The target was virulence-associated protein VapD from Sharpea azabuensis.

Target sequence: MSRKYLNFDLDTKALQEWYPDGDWHNAYMDIRRYLEEHGFEHRQGSGYISRKNLNLLQATVIVQRMAREYLWLQPCLKELDVTNVGKTVSLNEAVSDAHDERMQEIMTSQKRRLK

Starting minibinder sequence: DRASFEELMRALGVDDSEEARRFADILADILEEAIREGLISPSEARAIFRSAVRMFQRGLITEDDLGDLPEVLREN

A model of the two together, with the target as the first chain:
């Protein structure tokens, strides 16, 4: 088991469309705050390294929970990758899985509280 | 619930391999317990299940990796 390095790239045009607040640049700080609260440290650029050794599934869960929290993440995400020492695995599909399930859950719940 | 995971198992084709089915059964047990403990929703559990099974089928994780899953669910 090794430390995990996350790297992400956002589509700034999509951020302008999907990010809910007026200043879409805050998306980067939202991601940073989330990852730093959930066991990662910021490195240069959009890179984050885990404070502890994690397996791939553990890193996947953290990213999926972030995608559930920030509904703008999936439509704005160009790339989100995790690297072991020596190997990178894409989490883009895991983010889409979480997004689709979350939207379904919200739609089911929001019949009563659409506003 | 277990019926939802059984449906996912069929959709993901895990029944073709004893090892994949064993992995999926262990994973479902862990996720059902996490749901009962209030740590995750059924929706979150289904997303984890899909991702983990696909990663297993692709050789990216093994059954041993499941032992560390409860820790991340409780901490995050």
């Amino acid at each position: 088991m090794s430390r995990k390095y996350l790297n992400f790239d956002l589509d700034t045009k999509a951020l302008q469309e999907w990010y809910p607040d007026g200043d879409w640049h805050n998306a980067y700080m939202d991601i940073r705050r989330y990852l730093e609260e959930h066991g990662f440290e910021h490195r240069q650029g959009s890179g984050y390294i885990s404070r502890k050794n994690l397996n791939l599934l553990q890193a996947t869960v953290i990213v999926q929970r972030m995608a559930r929290e920030y509904l703008w993440l999936q439509p704005c995400l160009k790339e989100l990758d995790v690297t072991n020492v020596g190997k990178t695995v894409s989490l883009n599909e895991a983010v889409s899985d979480a997004h689709d399930e979350r939207m379904q859950e919200i739609m089911t719940s929001q019949k009563r509280r659409l506003k | 619930d277990r019926a939802s995971f059984e449906e996912l198992m069929r959709a993901l084709g895990v029944d073709d391999s004893e090892e994949a089915r064993r992995f999926a059964d262990i994973l479902a047990d862990i996720l059902e317990e996490a749901i009962r403990e209030g740590l995750i929703s059924p929706s979150e559990a289904r997303a984890i299940f899909r991702s983990a099974v696909r990663m297993f089928q692709r050789g990216l994780i093994t059954e041993d990796d499941l032992g560390d899953l409860p820790e991340v669910l409780r901490e995050n």

The structures and outcomes described here were all predicted by a model, and none was checked by experiment.

The first candidate, I61→E/E75→V, came out behind the starting design in the prediction. Binder I61, in a loop, had rested against target L56, whereas glutamate found no steady partner. In helix 4, E75 had only grazed target K52, and valine made no lasting contact. Backbone hydrogen bonds involving target N55, Q58 and R65 also disappeared. Putting a charge beside a leucine was a plausible cause, but neither replacement was tested alone. The starting sequence remained the working design.

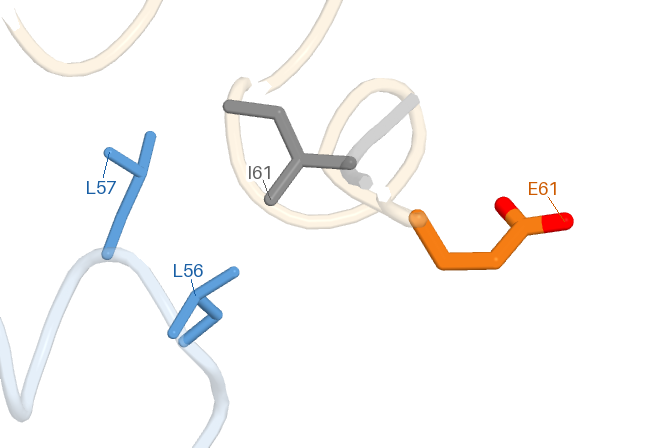
I61→E near target L56 and L57, with the old side chain in gray, the new one in orange and target residues in blue. The close-ups each come from a single predicted structure, whose polar contacts are dashed; some don't hold up in repeat predictions, and the text doesn't count them.

With I48→A in helix 3, the modelled interaction got weaker. Isoleucine had packed against target V61. Alanine made a backbone hydrogen bond to target Q64 but gave up that packing, and binder V72 lost its hold on the same valine. The methyl group was probably too small to cover this hydrophobic spot.

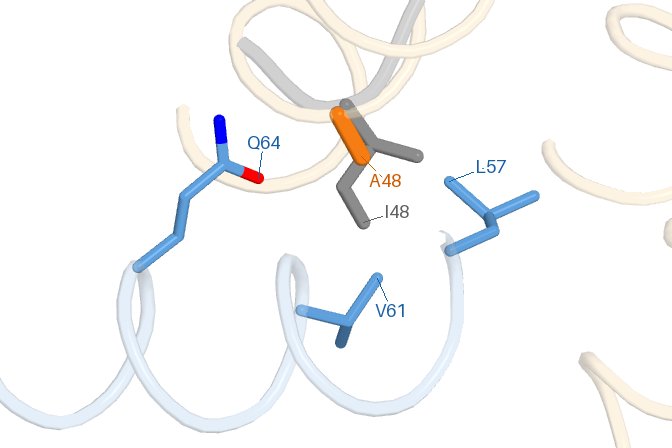
I48→A with target L57, V61 and Q64.

R46→Y, also in helix 3, left the prediction about where it was and was not kept. Arginine had formed a salt bridge with target E101, while tyrosine had no stable contact. The ion pair apparently contributed little, as is common when water competes for both charges.

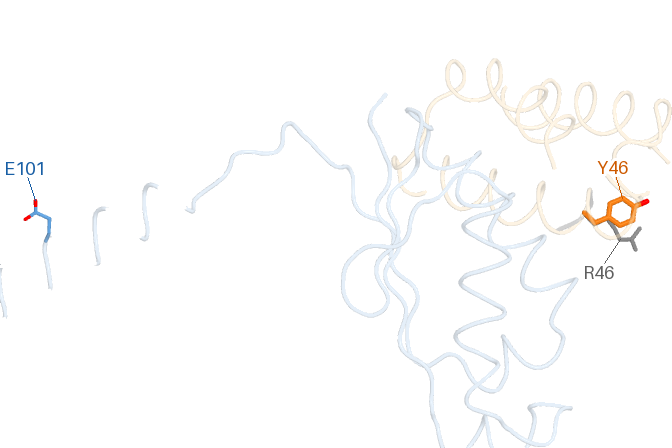
R46→Y beside target E101.

The loop replacement S41→A made no appreciable difference to predicted binding. The serine had hydrogen-bonded to target R68 and E105, and alanine, lacking a hydroxyl, merely brushed the arginine. Those bonds seemed dispensable, though with nothing gained the working design retained serine.

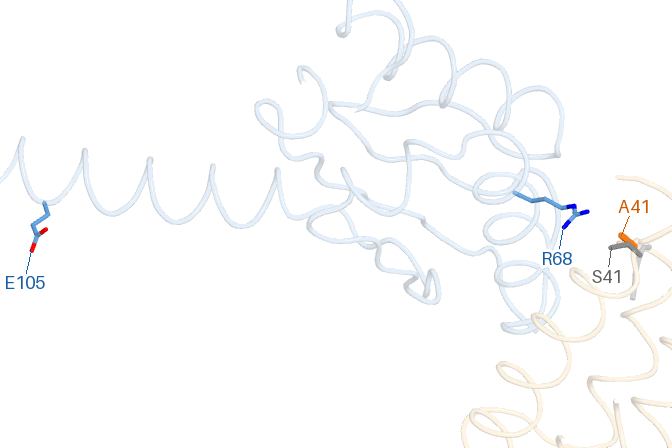
S41→A with target R68 and E105.

The candidate carrying L60→M/L73→I came out level in the prediction and was set aside. Loop residue L60 had touched target L56 and V89, and methionine kept only the leucine contact. At binder position 73 in helix 4, isoleucine preserved the backbone hydrogen bond to target R65. Exchanging similar hydrophobic side chains appeared to be tolerated at these sites.

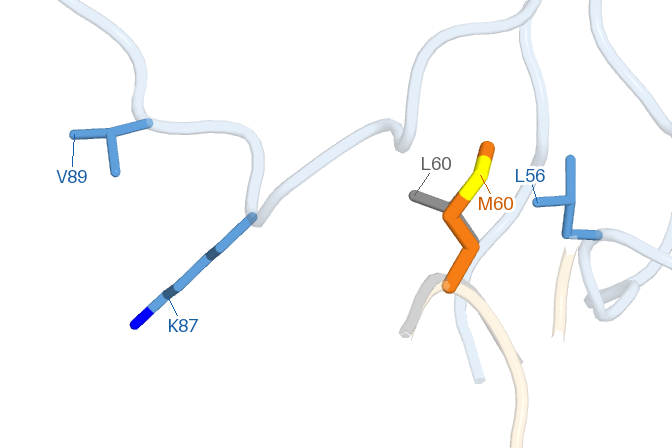
L60→M with target L56, K87 and V89.

By the model, S51→R in helix 3 was about as likely to bind as the working design, which stayed unchanged. Serine's hydrogen bonds to target Q64 and D97 gave way to packing against target T60. The long arginine side chain may have recovered through surface contact what it surrendered in polar bonds.

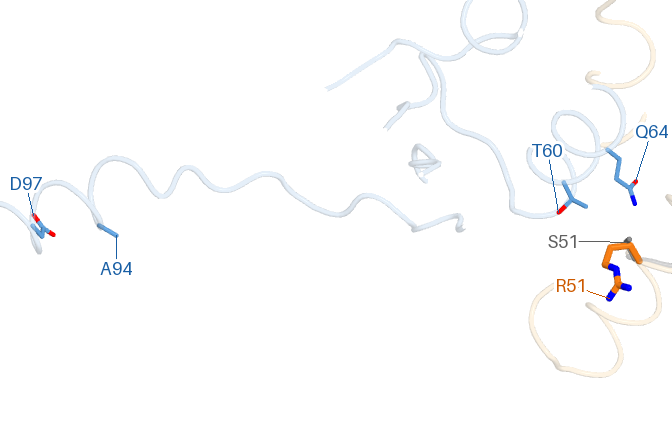
S51→R among target T60, Q64, A94 and D97.

One helical turn along, M55→R was predicted to impair binding. Methionine had lain against target L56 and T60; arginine still reached the leucine and hydrogen-bonded to the threonine. A charged group is costly to strip of water, and the new bond probably did not repay that cost on a surface suited to nonpolar methionine.

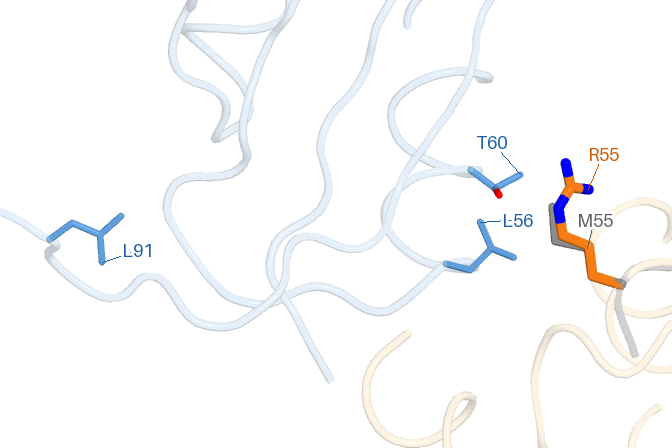
M55→R with target L56, T60 and L91.

The loop replacement I40→Y made the design less likely to bind, by the model. Isoleucine had scarcely reached target R65, whereas tyrosine hydrogen-bonded to it and packed against both it and target V61. Elsewhere, however, binder E44 stopped packing against target R65, and binder S41 and D68 lost hydrogen bonds to target R68 and N55, respectively. The ring seemed to gain its contacts at the expense of existing ones.

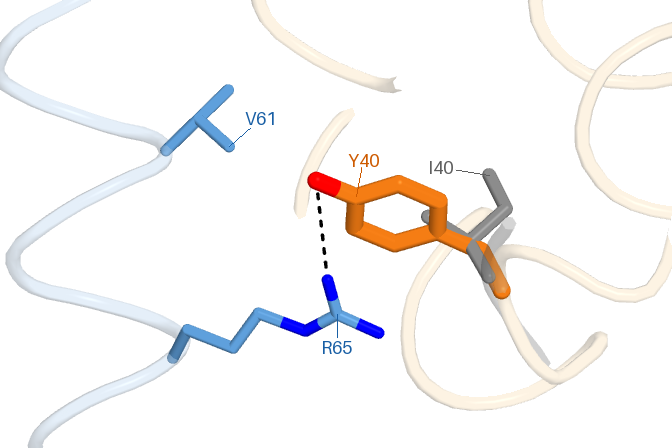
I40→Y beside target V61 and R65.

E44→D in helix 3 weakened the modelled interaction. Aspartate retained the salt bridge to target R65 and the contact with target R68, but no longer lay against the former, and binder S41 lost its hydrogen bond to the latter. Since the charge was unchanged, glutamate's extra methylene likely supplied the reach needed to fit these arginines.

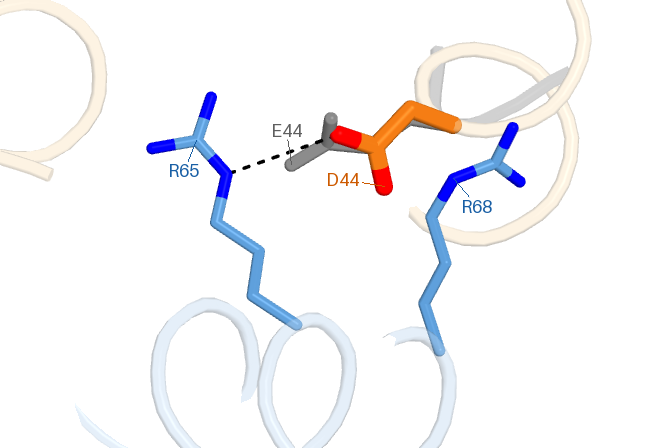
E44→D with target R65 and R68.

D68→P in helix 4 came out ahead in the prediction and entered the working design. Proline kept aspartate's packing and backbone hydrogen bond with target Q58, while dropping the hydrogen bond to target N55. These contacts did not explain the gain. Restricting the backbone or removing a charge from the interface might have helped.

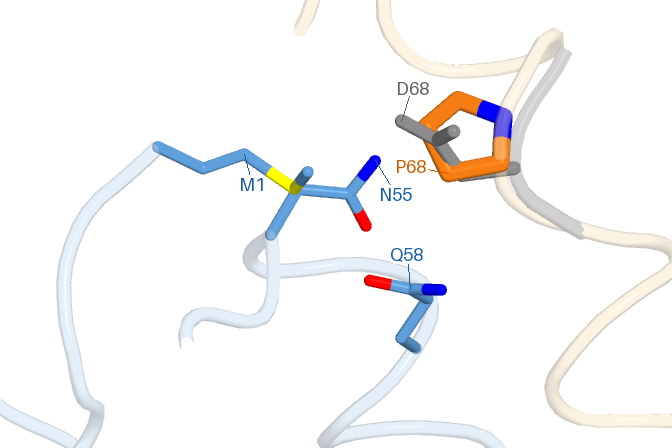
D68→P with target M1, N55 and Q58.

Added to this proline-containing design, S41→Y/M55→N was predicted to impair binding severely. Tyrosine leaned on target R68 in place of serine's hydrogen bond, and the short, polar asparagine hardly reached target L56 and T60. Binder A52 and V72 also lost their packing against target L57 and I62, respectively. Losing methionine was a reasonable suspect, given M55→R, but its effect could not be separated from that of the tyrosine.

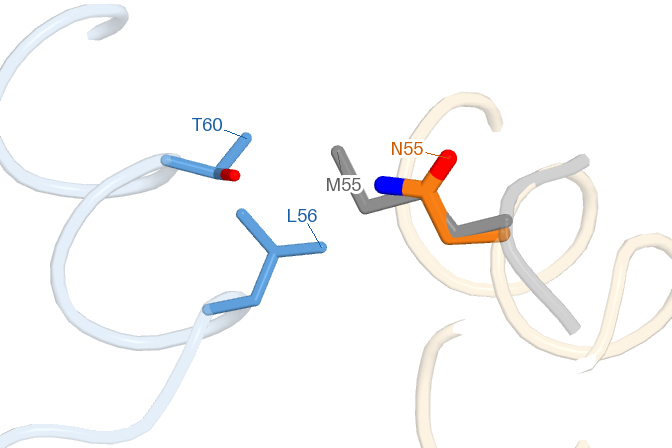
M55→N beside target L56 and T60.

The modelled interaction got stronger with A47→G/S51→T, and both helix 3 replacements were carried forward. Each position kept its hydrogen bond to target Q64, through the backbone in glycine's case, while binder S41 lost its bond to target R68. The contacts offered no clear explanation. Removing a methyl group at one site and adding one a turn away may have refined the fit, although neither change could be credited alone.

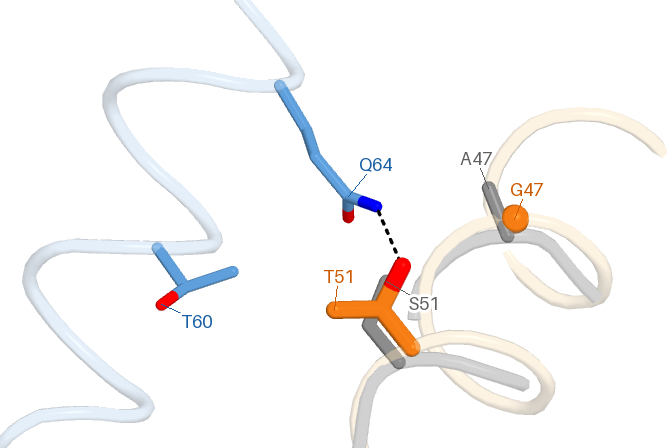
A47→G and S51→T with target T60 and Q64.

D65→P in helix 4 fell far behind the new working design in the prediction. Proline preserved the backbone hydrogen bond to target N55 and added contact with target L57, but binder I61 left target L56, and binder P68 lost its backbone bond to target Q58. The rigid ring may have shifted the neighbouring loop and helix. Proline's benefit at one position did not transfer to another nearby.

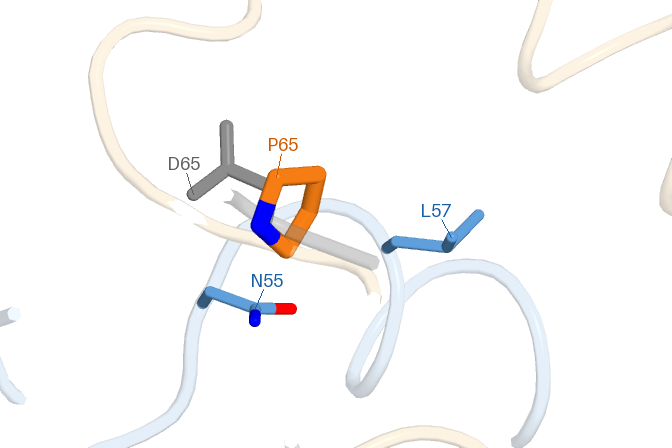
D65→P with target N55 and L57.

Shortening a helix 4 side chain through L69→V had little effect on predicted binding, so leucine stayed. Both residues sat against target L57, suggesting that a smaller hydrophobic group could serve equally well there.

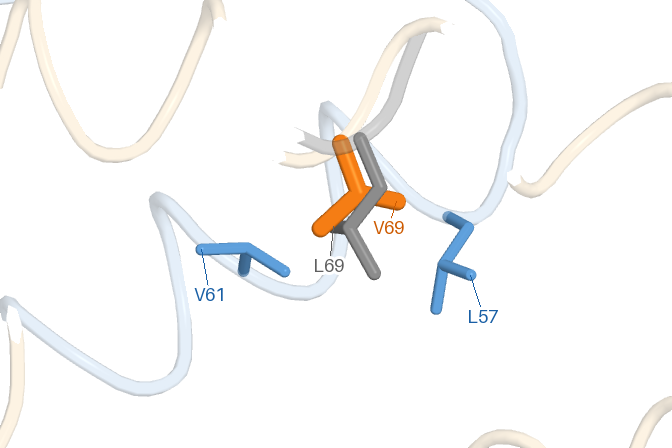
L69→V beside target L57 and V61.

V72→N, in the same helix, was much less likely to bind, by the model. Valine had nestled against target Q58, V61 and I62 and made a backbone hydrogen bond to target R65. With asparagine, the binder could not be placed reliably, so its new contacts were unknown. A polar amide was presumably a poor match for this largely hydrophobic patch.

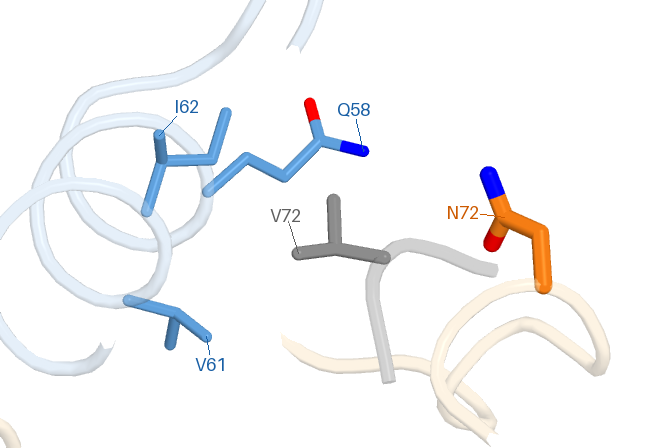
V72→N with target Q58, V61 and I62, the variant superimposed on the earlier design's pose.

At the adjacent position, L73→E greatly weakened the modelled interaction. Leucine's backbone hydrogen bond to target R65 vanished, and glutamate only skimmed target E37 and H38. Because isoleucine had been tolerated here, a hydrophobic side chain may have been needed to hold helix 4 in place. Repulsion from the target's glutamate could also have contributed.

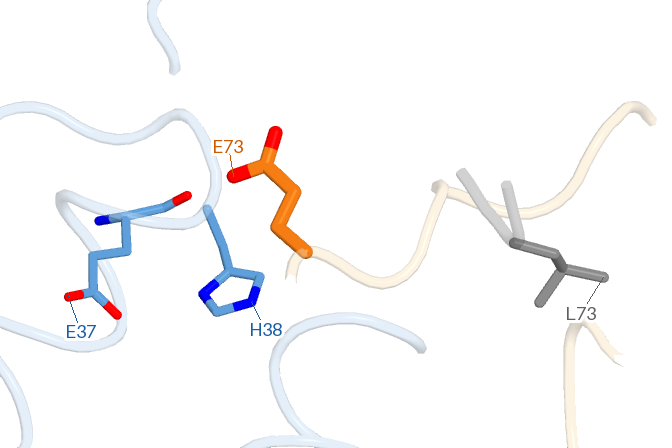
L73→E with target E37 and H38, the earlier binder superimposed on the new pose.

L66→K, also in helix 4, was predicted to impair binding sharply. Leucine and lysine alike made only glancing contact with target L57, so the interface contacts did not account for the loss. One possibility was that the leucine supported the binder's own core, where a charge would be poorly accommodated.

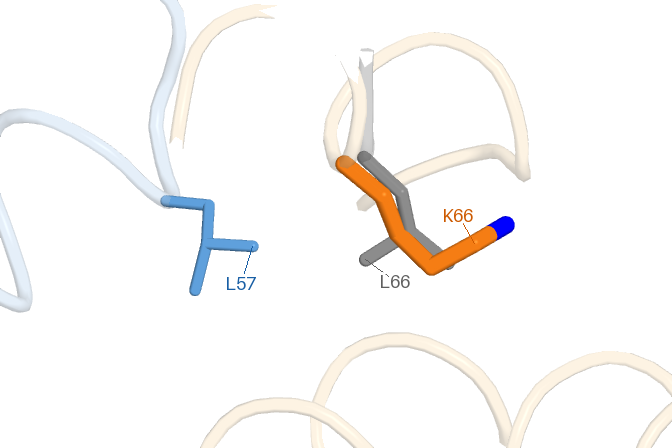
L66→K near target L57, with the earlier binder overlaid on the new pose.

P68→M finished roughly even with the working design in the prediction, and proline was retained. Methionine reproduced both the packing and the backbone hydrogen bond with target Q58. That a flexible residue matched a rigid one suggested that the earlier gain owed more to removing aspartate than to stiffening the backbone.

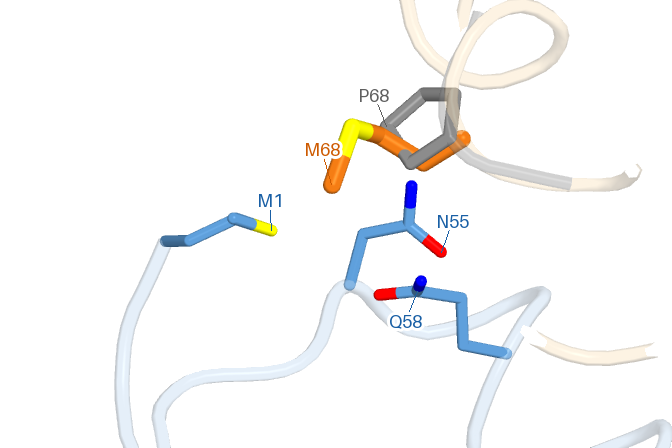
P68→M with target M1, N55 and Q58.

V72→F was predicted to improve binding and was adopted. Phenylalanine lay against target Q58, V61 and I62, as valine had, and its larger ring probably covered them more fully. Binder T51 gained packing against target T60, binder I48 a backbone hydrogen bond to target Q64, and binder S41 its former bond to target R68. Meanwhile, helix 4 gave up backbone bonds to target Q58 and R65 and packing against target L57, so the benefit may have involved a wider resettling of the interface.

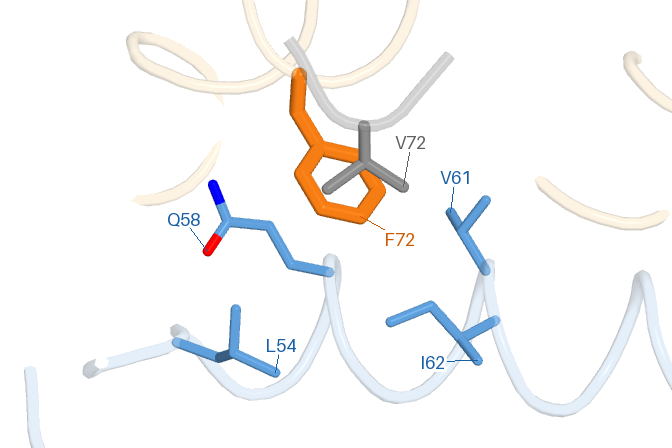
V72→F among target L54, Q58, V61 and I62.

The best design overall thus carried A47→G/S51→T/D68→P/V72→F. It came out far ahead of the starting design in the prediction, with a confidently modelled interface.

Final sequence: DRASFEELMRALGVDDSEEARRFADILADILEEAIREGLISPSEARGIFRTAVRMFQRGLITEDDLGPLPEFLREN

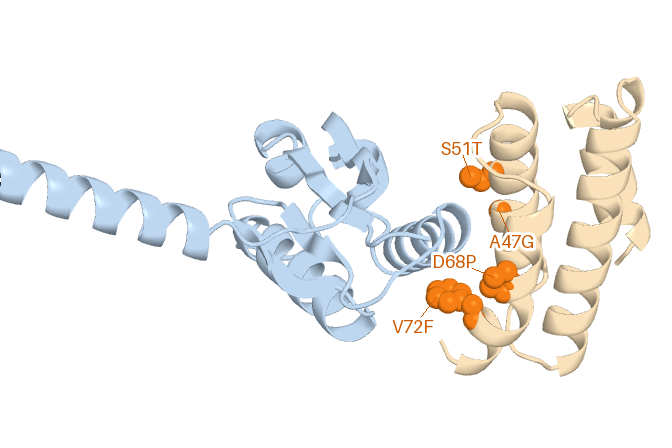
The final complex, with the target in pale blue, the binder in pale orange and side chains that differ from the start as orange spheres.

Taken together, the predictions favored a binder that covered target L56, L57, V61 and I62 with nonpolar side chains, mainly from helices 3 and 4. On the binder, this meant a substantial aliphatic residue at 48, methionine at 55, probably isoleucine at 61, and a hydrophobic residue at 72, where phenylalanine did best of those tried. Around that patch, they favored glutamate at binder position 44 to reach target R65 and R68, the pairing of binder G47 and T51 opposite target Q64, and an uncharged residue at binder position 68. The polar contacts of binder S41 and R46 appeared optional.

The predictions disfavored polar or charged replacements at binder positions 55, 66, 72 and 73, even where the original side chain had little contact with the target. They also went against shorter side chains at binder positions 44 and 48, and against tyrosine at 40 and proline at 65, both of which added contacts of their own while others were lost.